# Shaping a nanobody against a DUF4625 protein

The target is a DUF4625 domain-containing protein from Hyunsoonleella.

Target sequence: MMSLKFITPLFLFILLFTHCANDDMPEEAVEIRLSNVSQFDYKNITVNSTNFEDLEAGKTSTYKTFDLAYRYGFVELEIDGATYTIQPIDYVGETPLKKGKYTYQIDANDSMEQYGKLILIFVED

Starting nanobody, numbered sequentially along the chain: QVQLVESGGGLVQAGGSLRLSCAASGSSISSYHMGWYRQAPGKQREVVATSTTSGRTNYADSVKGRFTISRDNDKNTVDLQMNNLKPEDTADYYCRAAGNSRWRGYLDYWGQGTQVTVSS

The predicted pose of the binder on its target:
Amino acid sequence: MMSLKFITPLFLFILLFTHCANDDMPEEAVEIRLSNVSQFDYKNITVNSTNFEDLEAGKTSTYKTFDLAYRYGFVELEIDGATYTIQPIDYVGETPLKKGKYTYQIDANDSMEQYGKLILIFVED
Amino acid sequence: QVQLVESGGGLVQAGGSLRLSCAASGSSISSYHMGWYRQAPGKQREVVATSTTSGRTNYADSVKGRFTISRDNDKNTVDLQMNNLKPEDTADYYCRAAGNSRWRGYLDYWGQGTQVTVSS
């Protein structure tokens, strides 16, 4: 007669694990947000390995935390169903960003070339 | 490989006008996001106006309607027309060219600056 009372603690641990994952973000990490300074809406945005929310023309995203970042990085997104990319070859001569807040402003020109459309402007916040 | 040289700064009375010019050499500005920035003593550098590669412009709220950025890809220049100047516009003004190259990564060039002083 010891059946249902012992199941409740296991569900509480599961719920705590899910909530704790959201509460563990560091306060003094490298934090980067995006700013869409183009006339185009950006969809399916990836910066390095981090997904960002879709970002309408003229809008700025929330900050996301990075373990390692530089004043530029890999950026891939869609404009009108086509994929556009900033692909770093390497980071030779660059120093990792110190803890702090930064903005990658992402502009887009009129080129239709995958690697020629996006322009990154680095901002320290 | 881009070099930027600002000119046109100086002393002007409040309500007056100045035109700053940024002359670029070494590469065409047609590939760069261009901007004018300023820094007053004891303050952080702030954006004043920008011109995208497609020619779209953006302005700080404090200068909207008074300042105009213009890009001339043929002359390789970016100018800032400053009208109705206020003492609060007193600062060092800097030209910036920012962009990325598939082969060289991030490209970020700054000029040496030109000083603007607006007397009351």

Every structure and effect on binding here is computed rather than measured, and reflects a prediction model's judgment of the interface.

## The CDR2 and CDR3 loops

Do R96S, N100I and G105D, all in CDR3, reduce the binder's affinity for the target?

Yes, predicted affinity decreases. These changes remove a positive charge, replace an amide with a hydrophobic group and add an acid. Neither the starting design nor the variant is placed reliably on the target, so contacts cannot explain the decline. The starting design remains the template, the best design so far, on which each round builds.

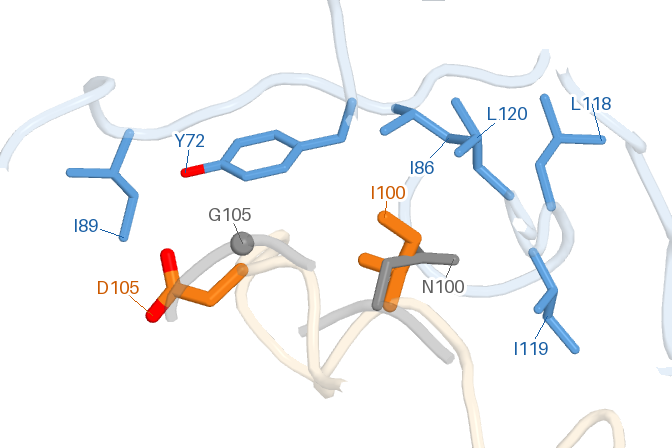
N100I and G105D near target Tyr72, Ile86 and Leu118, with old side chains gray, new ones orange and target residues blue. Here and below, any dashes link polar atoms that lie close in one sampled model; some don't hold up in repeat predictions, and the text doesn't count them.

Does a variant with T52Y and R56Q in CDR2 and G105H in CDR3 gain or lose affinity?

It loses affinity in the prediction. Two small residues acquire rings and an arginine becomes neutral, but the binding position is still uncertain and reveals no cause. The template stays as it is.

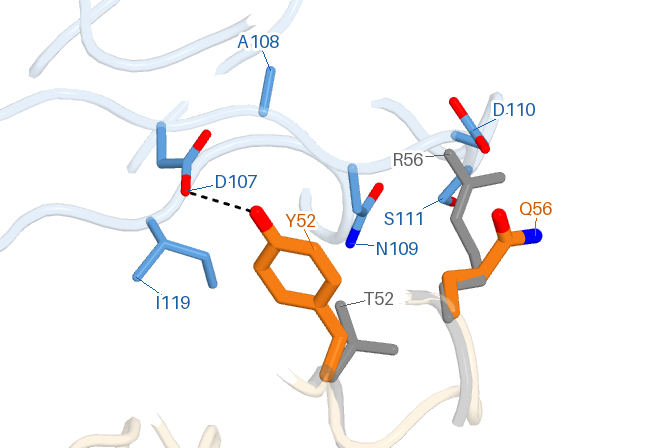
T52Y and R56Q near target Asp107, Ala108 and Asn109, with the old binder laid onto the new pose.

Would you expect T52S in CDR2, with A98V and R104A in CDR3, to make a better or a worse binder?

A better one, as modelled, and the complex now has a credible arrangement. The binder's Ser52 hydrogen bonds to the backbone of target Val37, Val98 rests against target Ile119 and Ile121, and Ala104 grazes target Ile89. Valine's branched hydrocarbon plausibly suits the two isoleucines, although no change is tested alone. All three enter the template.

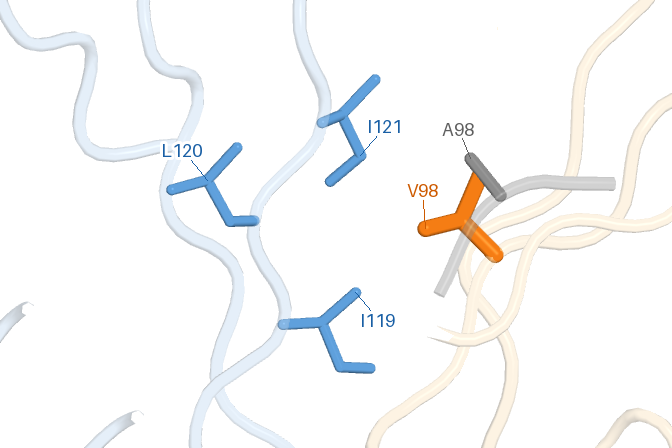
A98V beside target Ile119, Leu120 and Ile121.

Does N100Q in CDR3 reduce affinity?

No, predicted affinity seems steady. The binder's Asn100 hydrogen bonds to the target backbone at Tyr115 and Leu118, and Gln100 keeps both bonds while its packing moves from Leu118 to Tyr115. Binder Ser31 also settles against target Asn109. The amide apparently does the same job on a longer arm. The template keeps Asn100.

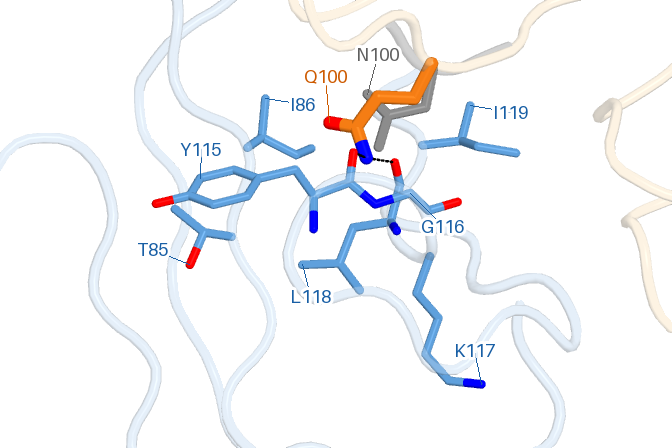
N100Q among target Tyr115, Gly116 and Leu118.

## Around target Asp107 and Ile119

Is affinity gained or lost with T53H and S54L in CDR2 and G99F in CDR3?

A great deal is predicted to be lost. In the template, Thr53 hydrogen bonds to target Asp107 through both backbone and side chain, bonds to the backbone of target Ala108, and lies against Asp107 and Asn109. Binder Ser54 meets target Gln39, and Gly99 brushes target Ile119. With three bulkier residues, the variant has no dependable placement. Crowding and loss of the threonine hydroxyl are plausible causes, and the changes are dropped.

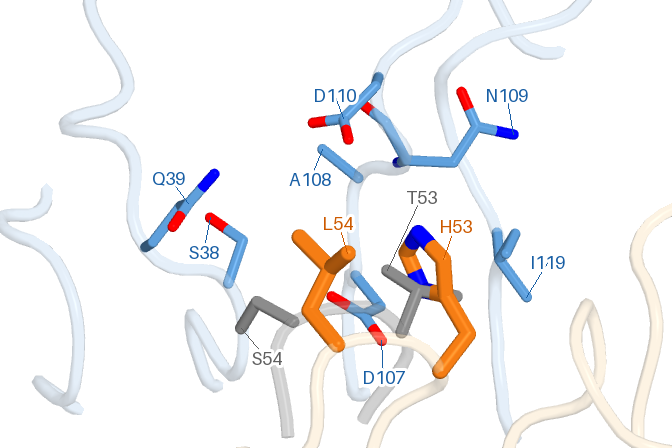
T53H and S54L near target Gln39, Asp107 and Asn109.

Can you judge whether H33Q in CDR1, with T53Q and G105N, makes a better or a worse binder?

A far worse one, by prediction. The template's His33 hydrogen bonds to target Asp107 and leans on target Ile121, while its Gly105 has no lasting contact. Replacing His33 and Thr53 together alters two partners of Asp107, which may be why the model can no longer place the binder with confidence. None of the changes is kept.

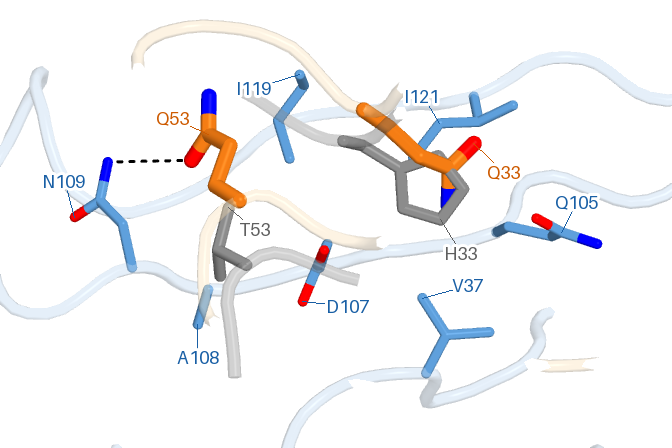
T53Q and H33Q near target Asp107, Asn109 and Ile121.

Do V98S, G99D and R102E in CDR3 lower affinity?

Yes, computed affinity falls sharply, and the binding position becomes uncertain. In the template, Val98 covers target Ile119 and Ile121, Gly99 sits at the edge of Ile119, and Arg102 lies against target Tyr115. A hydroxyl and an acid may be poor neighbours for the isoleucines, but this round cannot separate the three effects. The template stands.

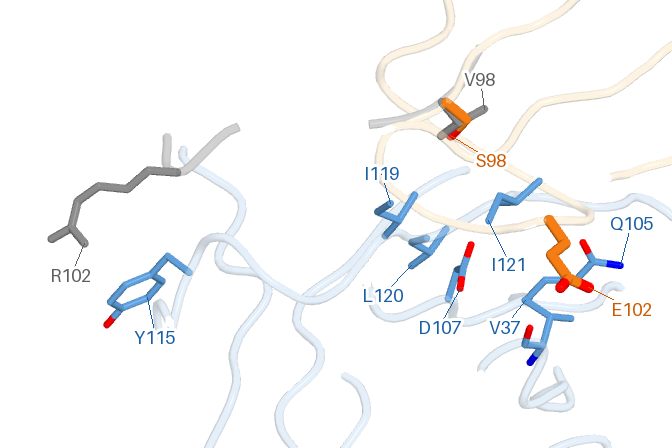
V98S and R102E near target Tyr115, Ile119 and Ile121, with the variant laid onto the earlier design's pose.

## The target's Tyr115–Ile121 stretch and Val37 loop

Does the N100H variant gain or lose affinity?

It is predicted to lose affinity, and it cannot be docked convincingly. Asparagine and glutamine at this binder position both bond to the backbone of target Tyr115 and Leu118. Histidine can also form hydrogen bonds, but its rigid ring probably presents them at less suitable angles. Asn100 stays.

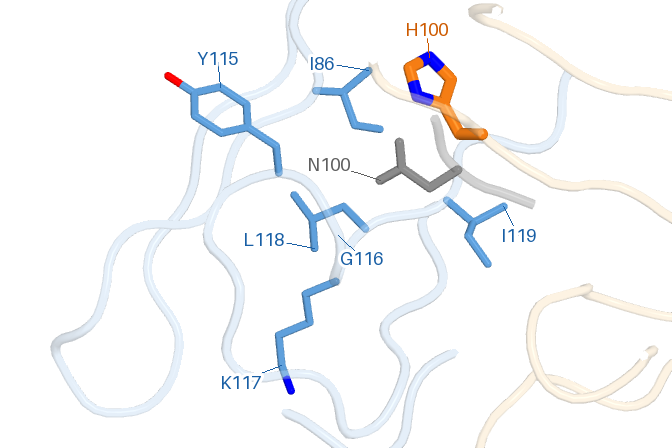
N100H beside target Tyr115, Gly116 and Leu118.

Would S31Y in CDR1, with V98M and G99M, give a better or a worse binder?

A worse one, according to the model. The template's Ser31 lightly touches target Asn109 and Ile119, and its Val98 and Gly99 also border Ile119. All three replacements are larger, so space may be limited even for hydrophobic groups. Without a trustworthy structure of the variant, this remains an inference. The changes are set aside.

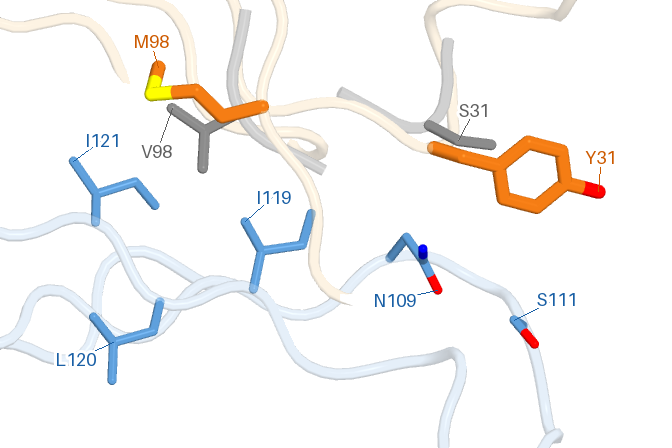
V98M and S31Y near target Asn109, Ile119 and Ile121.

Does R56K in CDR2 weaken binding?

No, predicted affinity is about the same. Binder Arg56 rests on target Val37 and bonds to the backbone of Ser38, whereas Lys56 holds no steady contact. Elsewhere, binder Arg96 and Asn100 gain bonds to the target backbone at Phe122 and Leu120, respectively. Asn100 loses its bond to target Tyr115, and Thr53 and Val98 lose their packing on target Asn109 and Ile119. Gains and losses may offset each other, and the template retains Arg56.

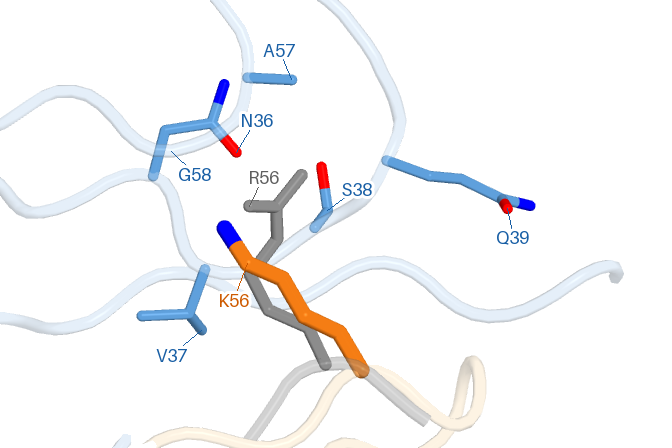
R56K near target Val37, Ser38 and Gln39.

Does the binder gain or lose affinity with H33I, T53S and R102Y?

It loses predicted affinity, along with any reliable placement. Isoleucine cannot reproduce the hydrogen bond from binder His33 to target Asp107. Serine keeps the hydroxyl of Thr53 but lacks its methyl group, and tyrosine puts a ring where Arg102 meets target Tyr115. A looser hold on Asp107 is one possible explanation. The template is unchanged.

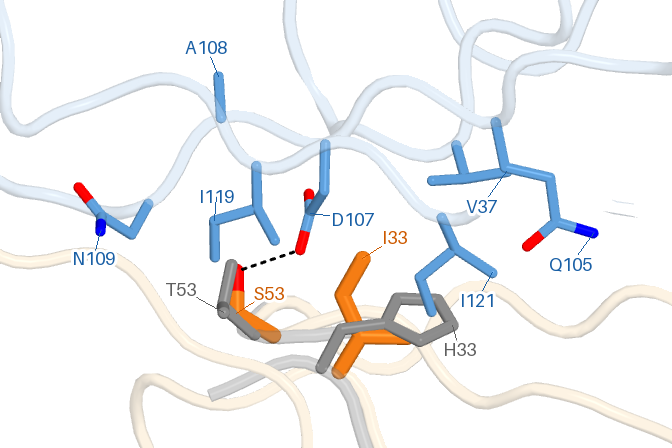
H33I and T53S near target Gln105, Asp107 and Ile121.

## The middle of CDR3

Can you assess whether R102E alone makes a better or a worse binder?

A far better one, in the prediction. Like the arginine, binder Glu102 lies against target Tyr115, and it also meets target Glu113. Bringing two negative charges together should be unfavorable, so the local contacts do not readily explain the gain.

The binder also shifts. Its His33 gains a hydrogen bond to target Gln105 and packing against Ile119, its Ser52 settles on target Val37, and its Tyr106 leaves target Tyr72. The benefit may come from this new seating. R102E joins the template, showing that a useful change can be hidden in a losing combination, as it is alongside V98S and G99D.

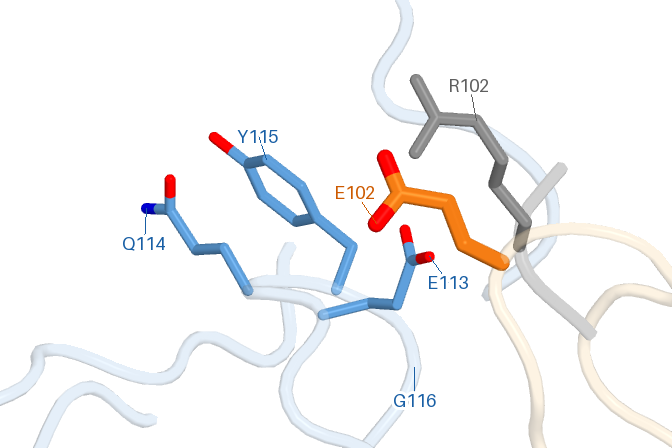
R102E near target Glu113 and Tyr115, with the old binder laid onto the new pose.

Does the neighbouring change S101D reduce affinity?

No, modelled affinity holds roughly level. Serine and aspartate both only skim target Gly116, so the added charge seems to have little to interact with. Binder His33 loses its packing against target Ile119 without evident cost. The template keeps Ser101.

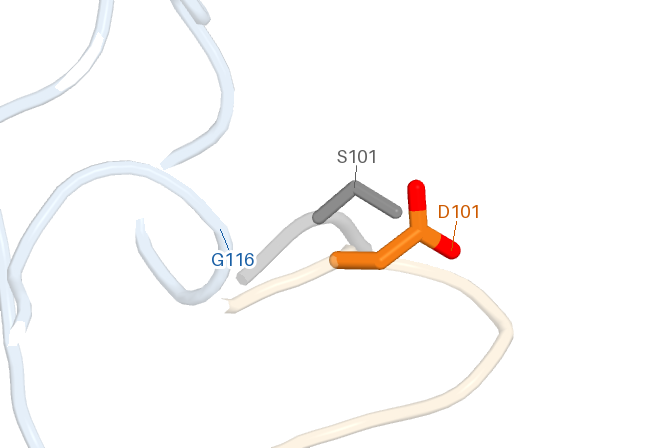
S101D beside target Gly116.

## Across the three binding loops

Is affinity gained or lost with N58D in CDR2 and G99D and L107E in CDR3?

The predicted loss is large. Binder Asn58 gives up light contact with target Val37 and Gln105, position 99 no longer reaches target Ile119, and position 107 has no stable contact before or after. As the binder moves, its His33 loses the bond to target Gln105 and its Arg56 stops packing against target Val37 and Gly58. New contacts with target Phe122, Ile119 and Tyr72 do not compensate. Three acids without target partners may be costly near this surface, and none is kept.

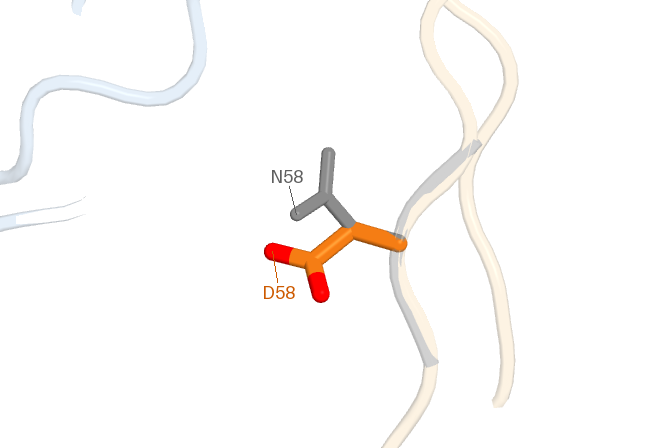
N58D, with the old binder laid onto the new pose and no target residue close enough to draw.

Would you expect R56I, N100Q and G105R to produce a better or a worse binder?

A better one, as computed, again with a shift in position. Binder Gln100 keeps the bond to the backbone of target Leu118, trades bonds with Asn109 and Tyr115 for one to the backbone of Thr85, and nestles against Ile86 and Tyr115 as well as Gly116. Binder Ile56 only grazes target Val37 and Ser38, giving up the arginine's hydrogen bond, while Arg105 just reaches target Ile89.

The backbone of binder Ser31 now bonds to target Asn109, and binder Ala104 and Tyr106 meet target Tyr115 and Tyr72, respectively. Some contacts with target Gln105, Val37 and Ile119 disappear. Because N100Q alone is neutral on an earlier template, the gain probably depends on its companions or the new context. All three are carried forward.

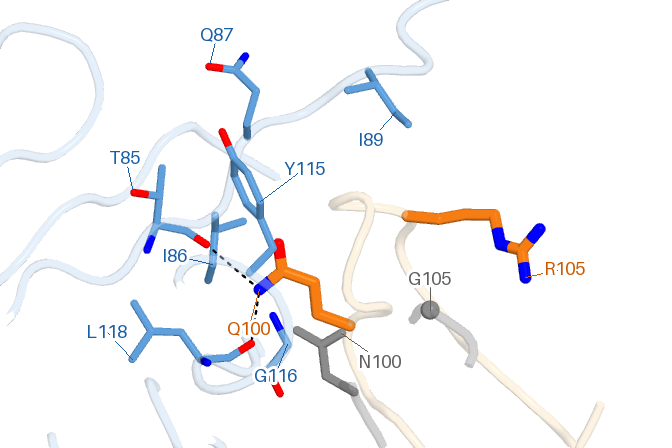
N100Q and G105R near target Thr85, Ile86, Ile89 and Tyr115.

Do S52D, T53R and S101G reduce affinity?

Yes, predicted affinity drops steeply, and no convincing complex remains. The template's Ser52 lightly contacts target Val37 and Asp107, so an aspartate there could repel Asp107. Arginine is probably too long to reproduce the close hydrogen bonds of binder Thr53, despite its complementary charge. Glycine may loosen CDR3 where Ser101 brushes target Tyr115 and Gly116. The changes are discarded.

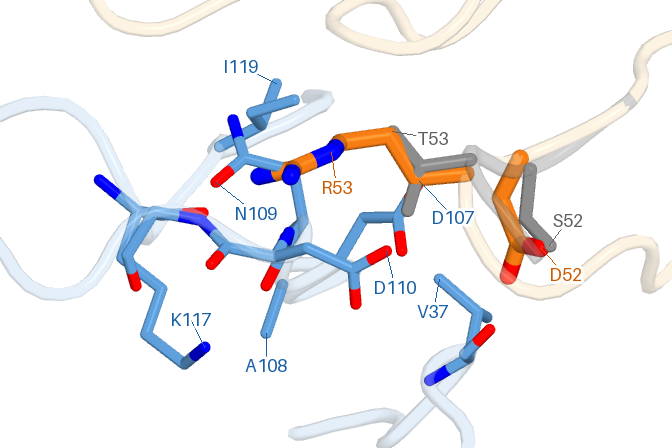
T53R and S52D near target Val37, Asp107 and Asn109, with the variant laid onto the earlier design's pose.

Does a variant with S54T, G99Y and S101W gain or lose affinity?

It loses heavily in the model, and its placement is uncertain. Threonine adds a methyl group where binder Ser54 meets target Gln39, while large aromatics replace small residues bordering target Ile119, Tyr115 and Gly116. Every round that replaces Gly99 fares worse, suggesting a need for its size or flexibility, although it is never changed alone. The template stays.

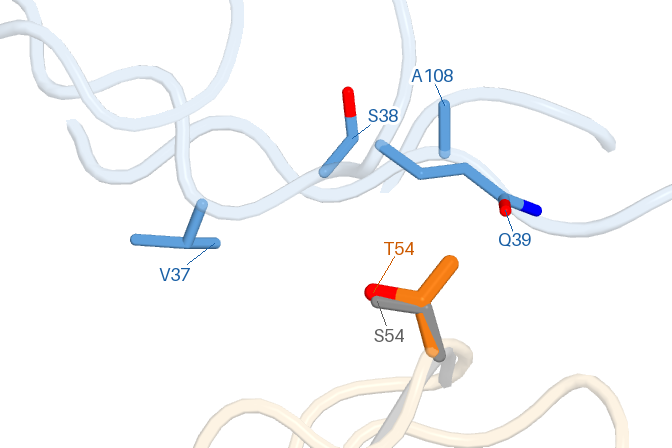
S54T near target Ser38 and Gln39, with the variant laid onto the earlier design's pose.

Can you judge whether S31G and H33Q in CDR1, with Y106R in CDR3, make a better or a worse binder?

A much worse one, by prediction. Binder Gly31 loses the backbone bond to target Asn109. Binder Gln33 bonds to target Gln105 and still meets Ile121, but lacks the histidine's packing against Asp107 and Ile119. Binder Arg106 keeps contact with target Tyr72 and adds a bond to the backbone of Leu120, while CDR2 gains packing at target Val37 and Ser38. The CDR1 losses may outweigh these additions, though the contacts alone do not account for so large a fall. The changes are not kept.

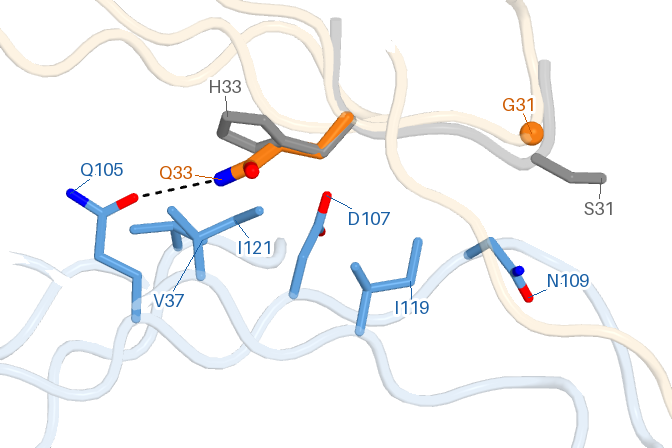
H33Q and S31G near target Gln105, Asp107, Asn109 and Ile119.

## The whole interface

The best design carries T52S, R56I, A98V, N100Q, R102E, R104A and G105R. It is predicted to bind far better than the starting nanobody, with a confidently modelled interface.

Final sequence: QVQLVESGGGLVQAGGSLRLSCAASGSSISSYHMGWYRQAPGKQREVVATSSTSGITNYADSVKGRFTISRDNDKNTVDLQMNNLKPEDTADYYCRAVGQSEWARYLDYWGQGTQVTVSS

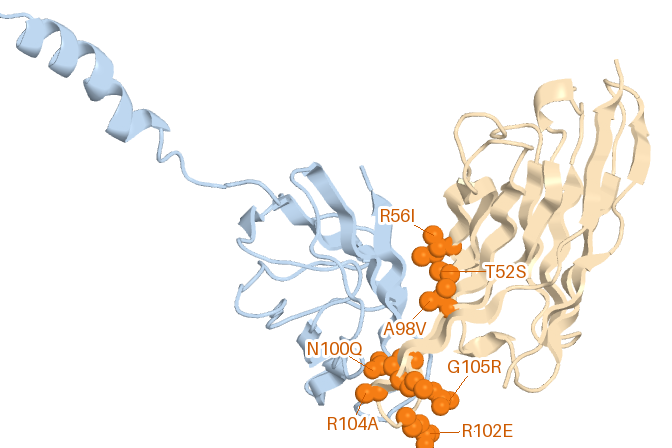
The final complex, with the target pale blue, the binder pale orange and side chains that differ from the start as orange spheres.

Around target Asp107, the predictions favor compact polar residues on the binder. Thr53 hydrogen bonds to Asp107 and the backbone of target Ala108, Ser31 bonds through its backbone to target Asn109, and Ser54 rests on target Gln39. The ring of binder His33 spans target Asp107, Ile119 and Ile121, and the modestly sized, hydrophobic Val98 joins it on Ile119.

Further along CDR3, they favor an amide at position 100 to reach the target backbone, with glutamine bonding to Thr85 and Leu118. Glutamate is strongly preferred to arginine at binder position 102, despite nearby target Glu113, and this is the only gain traced to a single change. The binder's small Ala104 and aromatic Tyr106 add packing against target Tyr115 and Tyr72.

The predictions argue against replacing binder His33 or Thr53, putting bulk or an acid at Gly99, exchanging Val98 for serine or methionine, and using histidine at position 100. Only the last is tested alone, so the other cautions rest on combined changes.